The binder covers a surface of the DUF503 domain-containing protein that is made of lysine-rich helices, the loops beside them and a short stretch of strand. It is an antibody Fv with a heavy chain (HC) and a light chain (LC). All structures and binding effects described here are computed, and none is measured.

Target sequence: MYVGTIKIYLVANWVHSLKEKRMIIKSLASKVRNKFNVSIAEIGNQDLHQSIVLGIACIGSDYVYADNIIEDVLNFIEKSTDAYVSNVEKEIISL

Starting design: VH: QVQLVQSGAEVKKPGASVKVSCKASGYTFLDRAINWMRQAPGQGLEWMGWIRPPDGKTTYADKFQGRVTFTLDTSISTAYMELSRLRSDDTAVYYCARRAFSDDYDILVLAIWGQGTLVTVSS VL: DVVMTQSPLSLPVTLGQPASISCRSSQSLLDNDGDSYLHWYLQKPGQSPQLLIYLASNRVSGVPDRFSGSGSGTDFTLKISRVEAEDVGVYYCMQDFHMPYTFGQGTKLEIK

Predicted starting complex, target first:
Amino acid sequence: MYVGTIKIYLVANWVHSLKEKRMIIKSLASKVRNKFNVSIAEIGNQDLHQSIVLGIACIGSDYVYADNIIEDVLNFIEKSTDAYVSNVEKEIISL
Amino acid sequence: QVQLVQSGAEVKKPGASVKVSCKASGYTFLDRAINWMRQAPGQGLEWMGWIRPPDGKTTYADKFQGRVTFTLDTSISTAYMELSRLRSDDTAVYYCARRAFSDDYDILVLAIWGQGTLVTVSS
Amino acid sequence: DVVMTQSPLSLPVTLGQPASISCRSSQSLLDNDGDSYLHWYLQKPGQSPQLLIYLASNRVSGVPDRFSGSGSGTDFTLKISRVEAEDVGVYYCMQDFHMPYTFGQGTKLEIK
């Protein structure tokens, strides 16, 4: 069994409140959950309104399936928001 | 005041290309993606895709993939849409737009539109 | 692609009377928090589209309160309680929940 994980670091310089940030995260997470069978949550920088850290995880029967899901989620997020990706940390874990 | 100002009307022959400009003012250009839409005469609106200024990332609607290219010149706060291999059914008004930058909206939605650029493709 | 279907496509209205426009989405626009990603635009003659309502029911600041939006998921309605001459134009619903973003065909509102 493989667990695909990715941390995605997003920057949204126009955001001036935590309320506005939460709406960006809500919109992204809802779109991802609708399109992919993955878990997604904000996992860092909750008190910083211009910085978003999203964690995503999936389960696959093999490395390639898990990796493909994670790469597809990353590509989808990059297409679905005005916020830009400043860093990515991907790990595919064998359990 | 936030504005998007587009280049003037163009007349093209089938097979040519057209490049429409969209100059942004009144906000930090790098903060918002520029979306492109078109509207054929007497028809509804059609989303073509967008470009993100900080990293130049593009998304194209599948219908336009391979024929449309979005580019930027960040030094003059301007986005460009180039459509190649023009056909008569590409005759339309082309719009650039961005999502709202106001604290009054609790969501990002396409609220700021350019004035439109008529492109006529005739043989 | 998500198909947005508007009804009616032509809407002649007597000045001061109510008007109602329907929009149906071929797929749900509802997120996990209960928000529907459906927006309403007015394109007045010779102008660019202007946002009126976002997330089905929220009026943009400066839009008159005679405009109201309702609905959820797949079925949505825009209502004008008393039509004024400045309301003439084409009304579009638009969804940005599914890629590609899609618009309804438009409803042309005219004073008869």
């Amino acid at each position: 069994m493989y667990v695909g994980t990715i941390k995605i670091y997003l920057v949204a310089n126009w955001v001036h409140s935590l309320k506005e940030k939460r709406m960006i995260i809500k919109s992204l997470a809802s779109k991802v959950r609708n399109k992919f069978n993955v878990s997604i949550a904000e996992i860092g920088n909750q008190d910083l309104h211009q910085s978003i850290v999203l964690g995503i995880a999936c389960i696959g029967s093999d490395y390639v399936y898990a990796d493909n899901i994670i790469e597809d989620v990353l590509n989808f997020i990059e297409k679905s928001t005005d916020a830009y990706v400043s860093n990515v940390e991907k790990e595919i874990i064998s359990l | 005041q936030v504005q998007l100002v587009q280049s003037g009307a163009e007349v093209k022959k089938p097979g040519a290309s057209v490049k429409v400009s969209c100059k942004a003012s009144g906000y930090t250009f790098l903060d918002r993606a520029i979306n492109w839409m078109r509207q054929a005469p007497g028809q509804g609106l059609e989303w073509m895709g967008w470009i993100r200024p900080p990293d130049g990332k593009t998304t194209y609607a599948d219908k336009f993939q391979g024929r449309v290219t979005f580019t930027l010149d960040t030094s003059i706060s301007t986005a460009y849409m180039e459509l190649s291999r023009l056909r008569s059914d590409d005759t339309a008004v082309y719009y650039c737009a961005r999502r709202a930058f106001s604290d009054d909206y609790d969501i990002l939605v396409l609220a700021i539109w350019g004035q439109g650029t008529l492109v006529t493709v005739s043989s | 692609d998500v198909v947005m279907t508007q009804s009616p496509l032509s809407l002649p209205v007597t000045l001061g009377q109510p008007a109602s426009i329907s929009c149906r989405s071929s797929q749900s626009l509802l997120d996990n928090d209960g928000d529907s990603y459906l927006h309403w635009y007015l394109q007045k003659p010779g102008q660019s589209p202007q946002l009126l309502i976002y997330l089905a029911s929220n009026r943009v600041s400066g839009v008159p309160d005679r405009f109201s939006g309702s609905g959820s998921g797949t079925d949505f309605t825009l209502k004008i309680s008393r039509v004024e001459a400045e309301d003439v134009g084409v009304y579009y619903c638009m969804q940005d929940f599914h890629m590609p973003y899609t618009f309804g065909q438009g409803t042309k509102l005219e004073i008869k």

Numbering runs sequentially along each chain, not by an antibody scheme. Binder residues carry HC or LC, and residues without a prefix belong to the target. Each design is made from, and compared with, the incumbent, meaning the best design so far. At first this is the starting design.

Do the predictions recommend LC D31E for an affinity-maturation round? In CDR-L1, LC D31 forms a salt bridge with target K26 and rests against S30.

Result: No; it is predicted to undermine binding severely. The variant cannot be placed reliably on the target, so its contacts are unknown. Glutamate keeps the charge but adds a methylene, which suggests that reach matters here as well as charge.

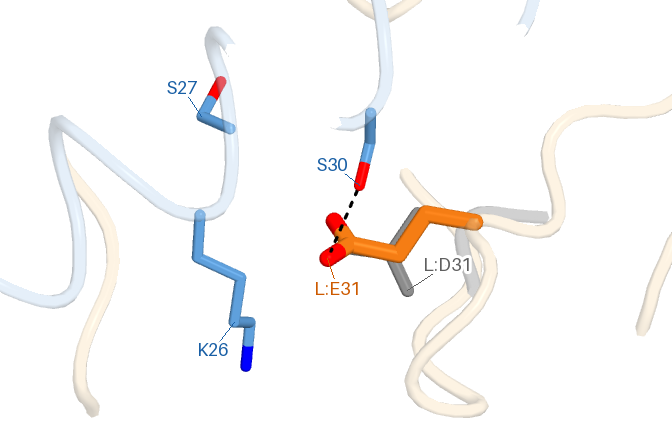
LC D31E beside target K26, S27 and S30, with the old side chain gray, the new one orange and target residues blue. These views use one predicted model apiece and draw its polar contacts as dashes; the description keeps to bonds found in a majority of the models.

Could HC D55N + HC I107V weaken the modelled interaction? HC D55, in CDR-H2, only grazes target Y84, and HC I107, in CDR-H3, makes no lasting contact.

Result: Yes, the pair is predicted to weaken it. No dependable model of the complex emerges. One change removes a charge and the other a methyl group, and this design alone cannot tell their effects apart.

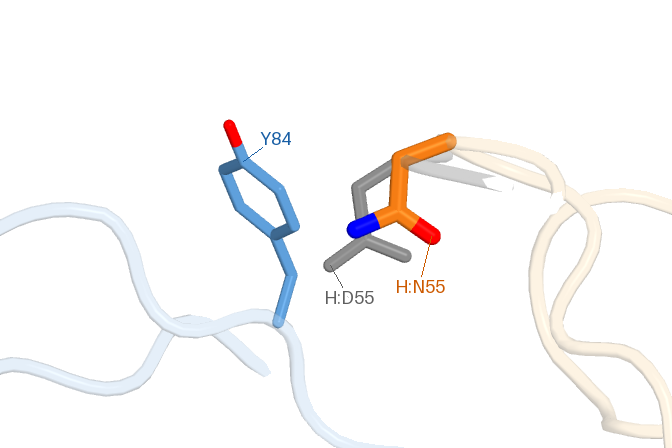
HC D55N near target Y84.

Is LC H98S expected to weaken or strengthen association with the target? LC H98 sits in CDR-L3, in faint contact with N34.

Result: It is expected to weaken it greatly, and the binding geometry becomes uncertain. So faint a contact hardly explains the loss. The histidine may instead help shape the loop, whose neighboring residues lie against the target.

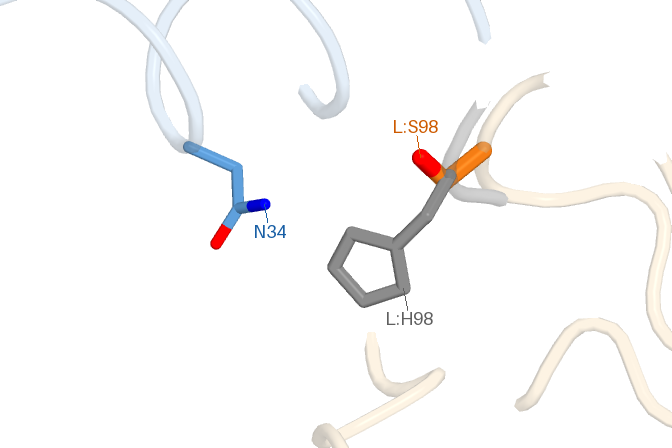
LC H98S near target N34.

Would HC I107V alone count as an affinity-maturing change in the models? The isoleucine has no steady partner on the target.

Result: No, predicted affinity stays about flat, and the incumbent remains. Valine finds no partner either, so the lost methyl seems to matter little. By inference, the earlier pair suffers from HC D55N, alone or in combination.

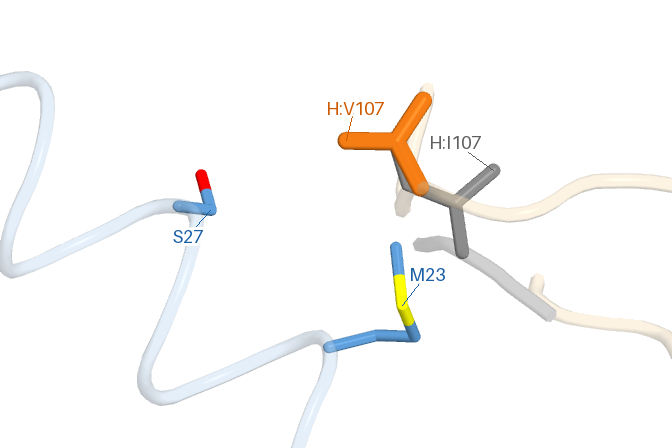
HC I107V with target M23 and S27.

Should HC I107Y go into the affinity-maturation round, judging by the predictions? It replaces the same unengaged isoleucine with an aromatic residue.

Result: Yes; it is predicted to boost binding, and this design becomes the incumbent. The tyrosine brushes target M23, S27 and K31, while nearby HC F101 comes to rest on M23. A larger ring with a polar tip plausibly spans a gap to this partly polar helix that neither isoleucine nor valine can cross.

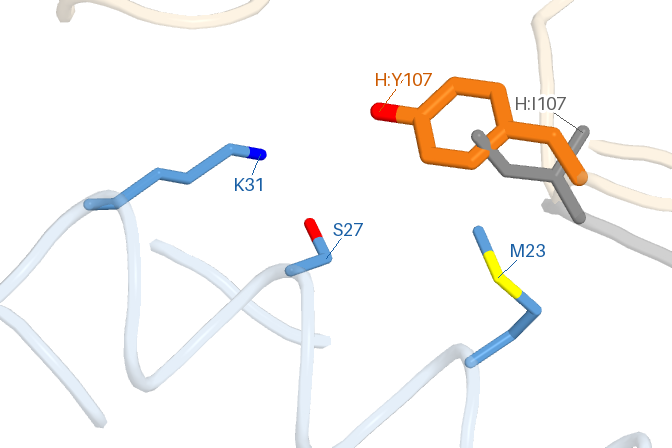
HC I107Y with target M23, S27 and K31.

Could HC R32L + LC M99L weaken the computed interaction? HC R32, in CDR-H1, lies against target W14, and LC M99, in CDR-L3, against K79.

Result: Unlikely; the pair is predicted to strengthen it, and both changes join the incumbent. HC L32 keeps W14 and adds D82, while LC L99 keeps K79 and adds F76. Elsewhere, HC D55 settles against Y84, and HC F101 shifts from M23 to W14. Leucine probably suits the aromatic neighbor at each site, but neither change can be credited separately.

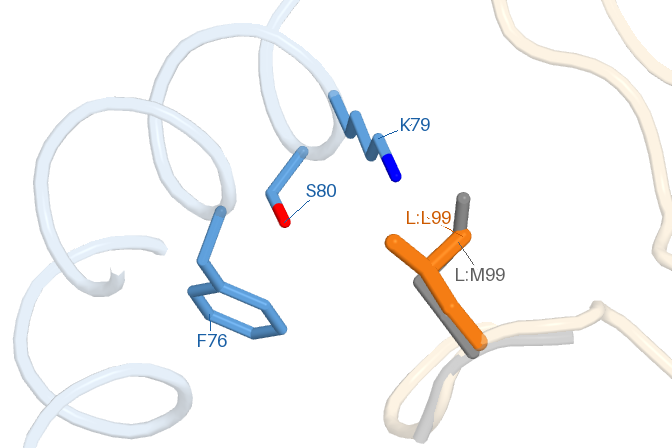
LC M99L with target F76, K79 and S80.

Does HC L32V weaken or strengthen the predicted association? The incumbent's leucine contacts both W14 and D82.

Result: It weakens it in the model. Valine still meets W14 but loses D82, and HC D55 no longer rests on Y84. Being shorter and branched closer to the backbone, valine probably fills this space less well.

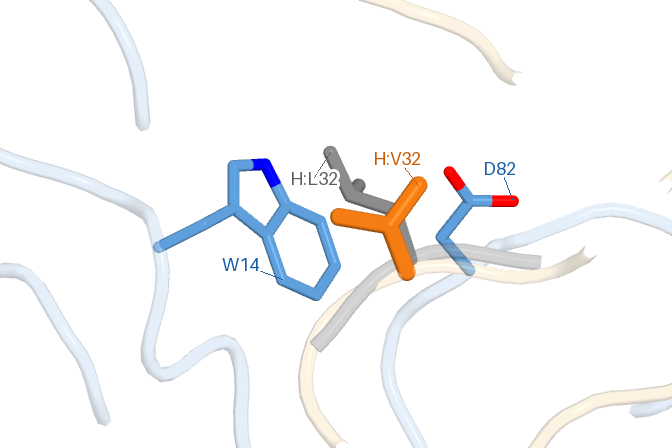
HC L32V with target W14 and D82.

Would HC L32I + LC D96E be expected to mature affinity? HC L32 lies against W14 and D82, while LC D96, in CDR-L3, hydrogen-bonds through its backbone to target K31.

Result: No, the pair erodes predicted affinity. Both new residues keep those contacts, so the contacts do not explain the decline. Isoleucine shares valine's branching near the backbone, a possible common cause, but the longer glutamate could equally be responsible.

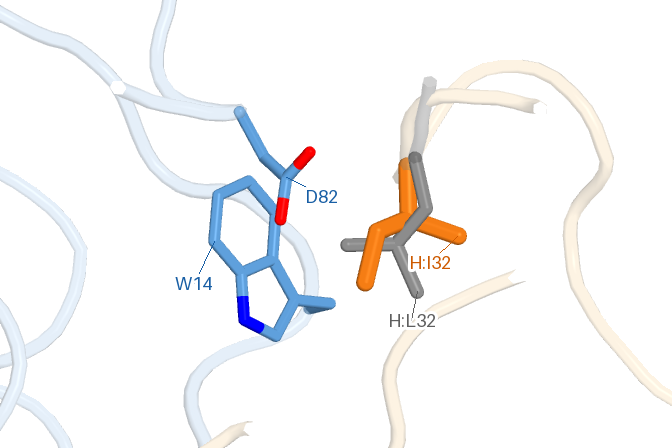
HC L32I with target W14 and D82.

Do the models support taking HC D31L + HC R52V into affinity maturation? HC D31, in CDR-H1, skims target N13, W14 and D82. HC R52, in CDR-H2, hydrogen-bonds to the backbone of E78 and T81 and lies along D82, A83 and Y84.

Result: No; predicted binding falls sharply, and no trustworthy arrangement of the complex is found. Valine's side chain has neither arginine's length nor its hydrogen-bond donors. That is a likely cause, although HC D31L may contribute.

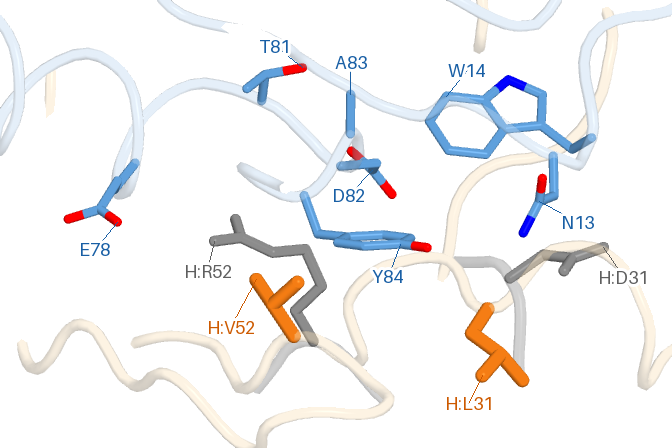
HC D31L + HC R52V overlaid on the incumbent's pose, with target N13, W14, E78, T81, D82 and Y84.

Could HC D31L + HC R52M weaken the modelled interaction? The same lightly engaged aspartate is replaced, and methionine now stands in for the arginine that bonds to the backbone of E78 and T81.

Result: Yes, it is predicted to weaken it greatly, again leaving the binder's placement in doubt. Methionine is long and flexible but cannot donate those hydrogen bonds, so length alone appears insufficient. Because both designs include HC D31L, neither isolates the arginine's role.

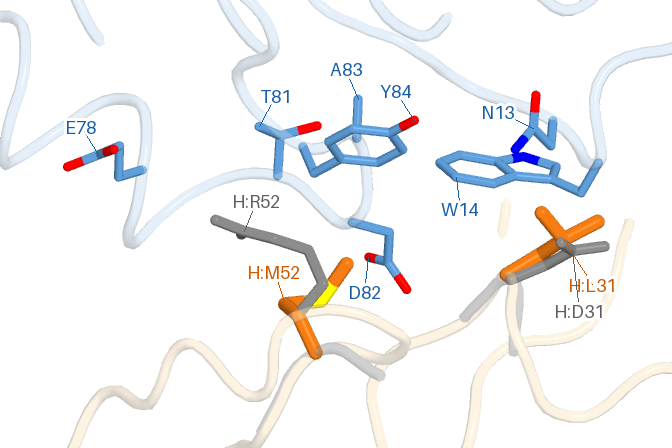
HC D31L + HC R52M overlaid on the incumbent's pose, with target N13, W14, E78, T81, D82 and Y84.

Is LC Y101H predicted to weaken or strengthen the association? This CDR-L3 tyrosine just reaches target S80.

Result: Neither; computed binding is about the same, and the incumbent keeps its tyrosine. The smaller histidine makes no consistent target contact, which suggests that this touch on S80 contributes little.

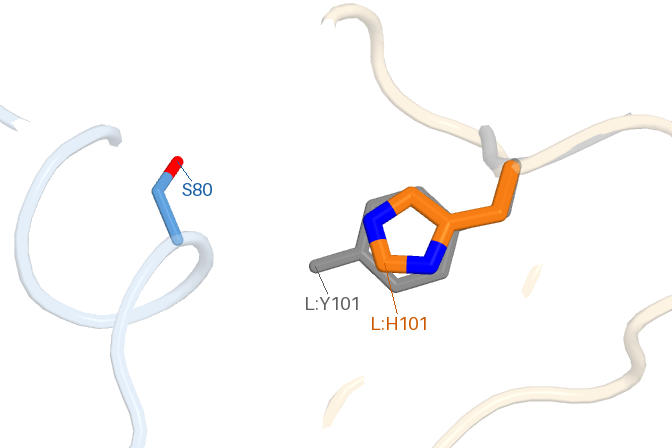
LC Y101H near target S80.

Would HC R99T be considered affinity-maturing on the computed evidence? HC R99, in CDR-H3, forms a salt bridge with target D82.

Result: No, it erodes predicted affinity heavily. Threonine hydrogen-bonds to D82 but offers no countercharge, and a salt bridge between LC D33 and K26 is also lost. A neutral hydrogen bond seems a poor substitute for charge pairing at this aspartate.

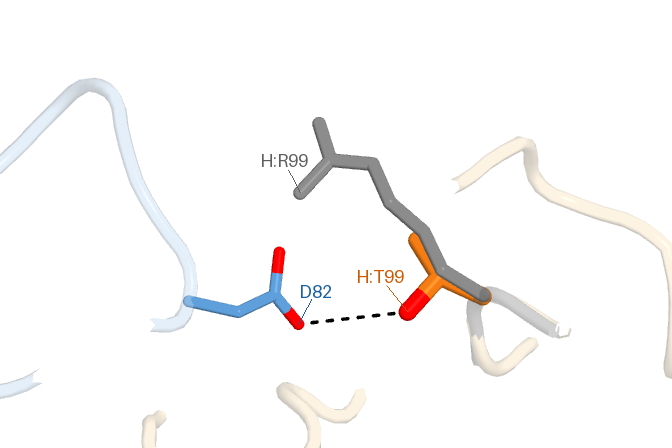
HC R99T with target D82.

Should LC H98Y enter the affinity-maturation round, going by the models? The histidine makes only glancing contact with target N34.

Result: No; it is expected to undermine binding badly. Tyrosine touches N34 just as lightly, but neighboring LC L99 loses its contact with F76. Since both a smaller and a larger replacement fare poorly, histidine probably holds CDR-L3 in a suitable shape.

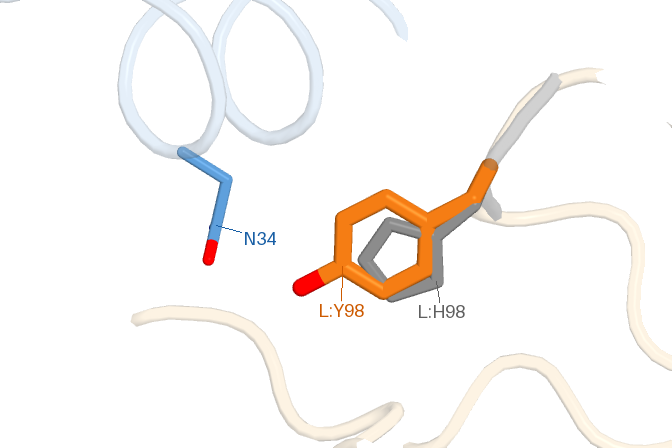
LC H98Y near target N34.

Could LC F97H weaken the predicted interaction? This CDR-L3 phenylalanine lies across target S30, K31 and N34.

Result: Yes, the computed loss is large. Histidine still meets S30 and K31 and even hydrogen-bonds to N34. However, HC D106 now presses against the like-charged E20, and LC D33 loses its salt bridge with K26. The larger, nonpolar ring probably seats the binder on this helix in a way that a new hydrogen bond cannot replace.

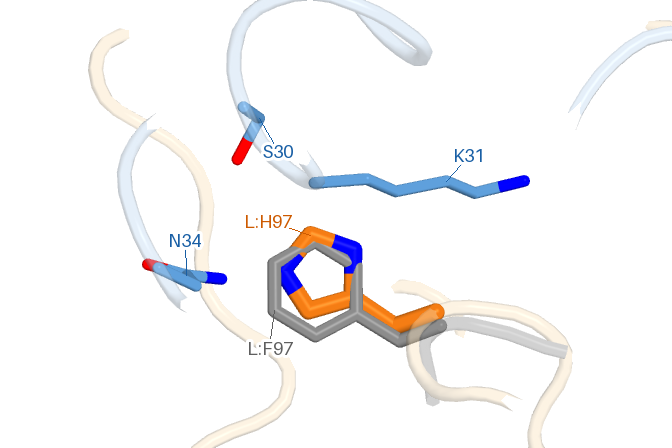
LC F97H with target S30, K31 and N34.

Does LC D35W weaken or strengthen the modelled association? LC D35 is one of the CDR-L1 aspartates that form salt bridges with target K26.

Result: It is predicted to weaken it drastically, with no reliable structure from which to read new contacts. Tryptophan removes a negative charge and adds much bulk, and either could disrupt the acidic cluster around the lysine.

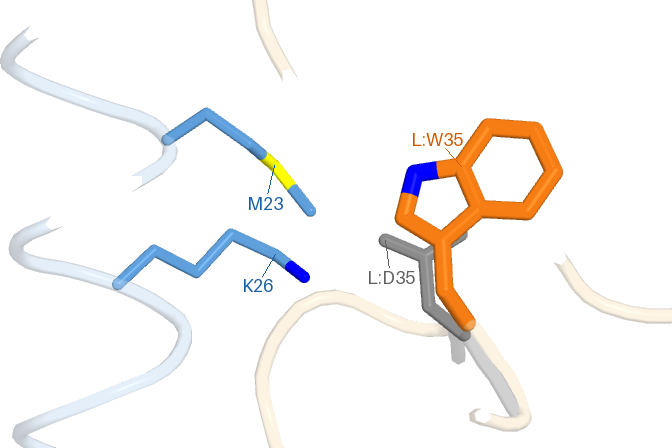
LC D35W overlaid on the incumbent's pose, with target M23 and K26.

Would HC P54A qualify as an affinity-maturing change in the predictions? The proline, in CDR-H2, sits against target Y84.

Result: Yes, it raises predicted affinity and is carried into the incumbent. Alanine keeps the contact with Y84, and across the interface LC D31 gains a hydrogen bond to S30. Removing proline's backbone constraint may let the binder settle better, though the local contacts show no clear cause.

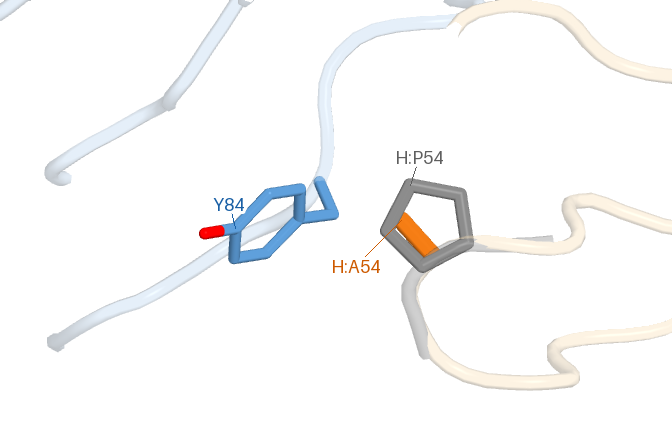
HC P54A beside target Y84.

Do the predictions argue for LC D33Q in the affinity-maturation round? LC D33, in CDR-L1, rests against target K26 and forms a salt bridge with it.

Result: It is optional; predicted binding is essentially unaffected, and the incumbent stays. Glutamine keeps the contact without the salt bridge, perhaps because LC D31 and LC D35 already supply enough countercharge.

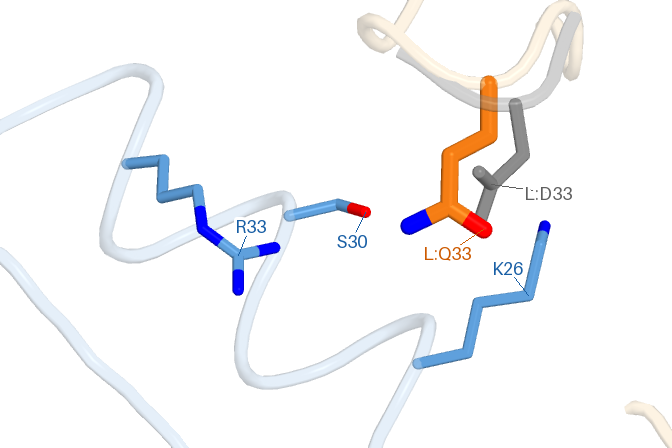
LC D33Q with target K26, S30 and R33.

The best design overall carries HC R32L + HC P54A + HC I107Y + LC M99L. It is predicted to bind far better than the starting design, and its interface is modelled with confidence.

Final design: VH: QVQLVQSGAEVKKPGASVKVSCKASGYTFLDLAINWMRQAPGQGLEWMGWIRPADGKTTYADKFQGRVTFTLDTSISTAYMELSRLRSDDTAVYYCARRAFSDDYDYLVLAIWGQGTLVTVSS VL: DVVMTQSPLSLPVTLGQPASISCRSSQSLLDNDGDSYLHWYLQKPGQSPQLLIYLASNRVSGVPDRFSGSGSGTDFTLKISRVEAEDVGVYYCMQDFHLPYTFGQGTKLEIK

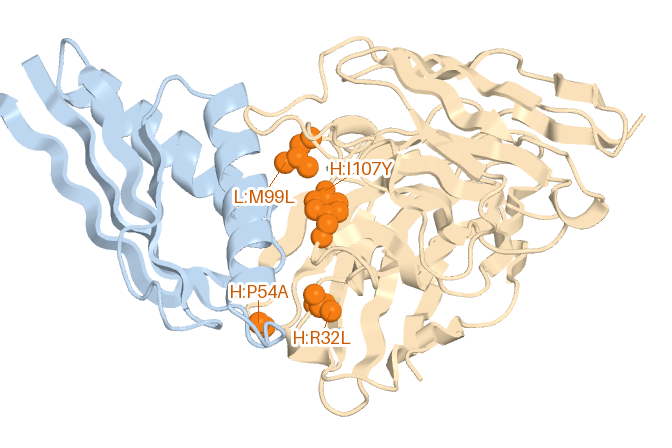
The whole final complex, with the target pale blue, the binder pale orange and side chains that differ from the start as orange spheres.

Against this target, the predictions favor well-placed charges. Target K26 is best met by aspartates at LC 31 and LC 35, while LC 33 tolerates neutral glutamine. Target D82 calls for arginine at HC 99. The backbone of E78 and T81 appears to want arginine at HC 52, although that evidence comes from paired changes.

Around these polar anchors, the models favor close packing: phenylalanine at LC 97 across S30, K31 and N34, tyrosine at HC 107 against M23 and S27, and alanine over proline at HC 54 beside Y84. Leucines at HC 32 and LC 99, favored as a pair, cover W14 and F76. Histidine at LC 98 is worth keeping despite its slight contact, as is, probably, aspartate at HC 55.

The predictions argue against lengthening LC D31, putting a bulky neutral residue in place of LC D35, shortening HC L32, and trading the salt bridge of HC R99 or the nonpolar ring of LC F97 for a hydrogen bond.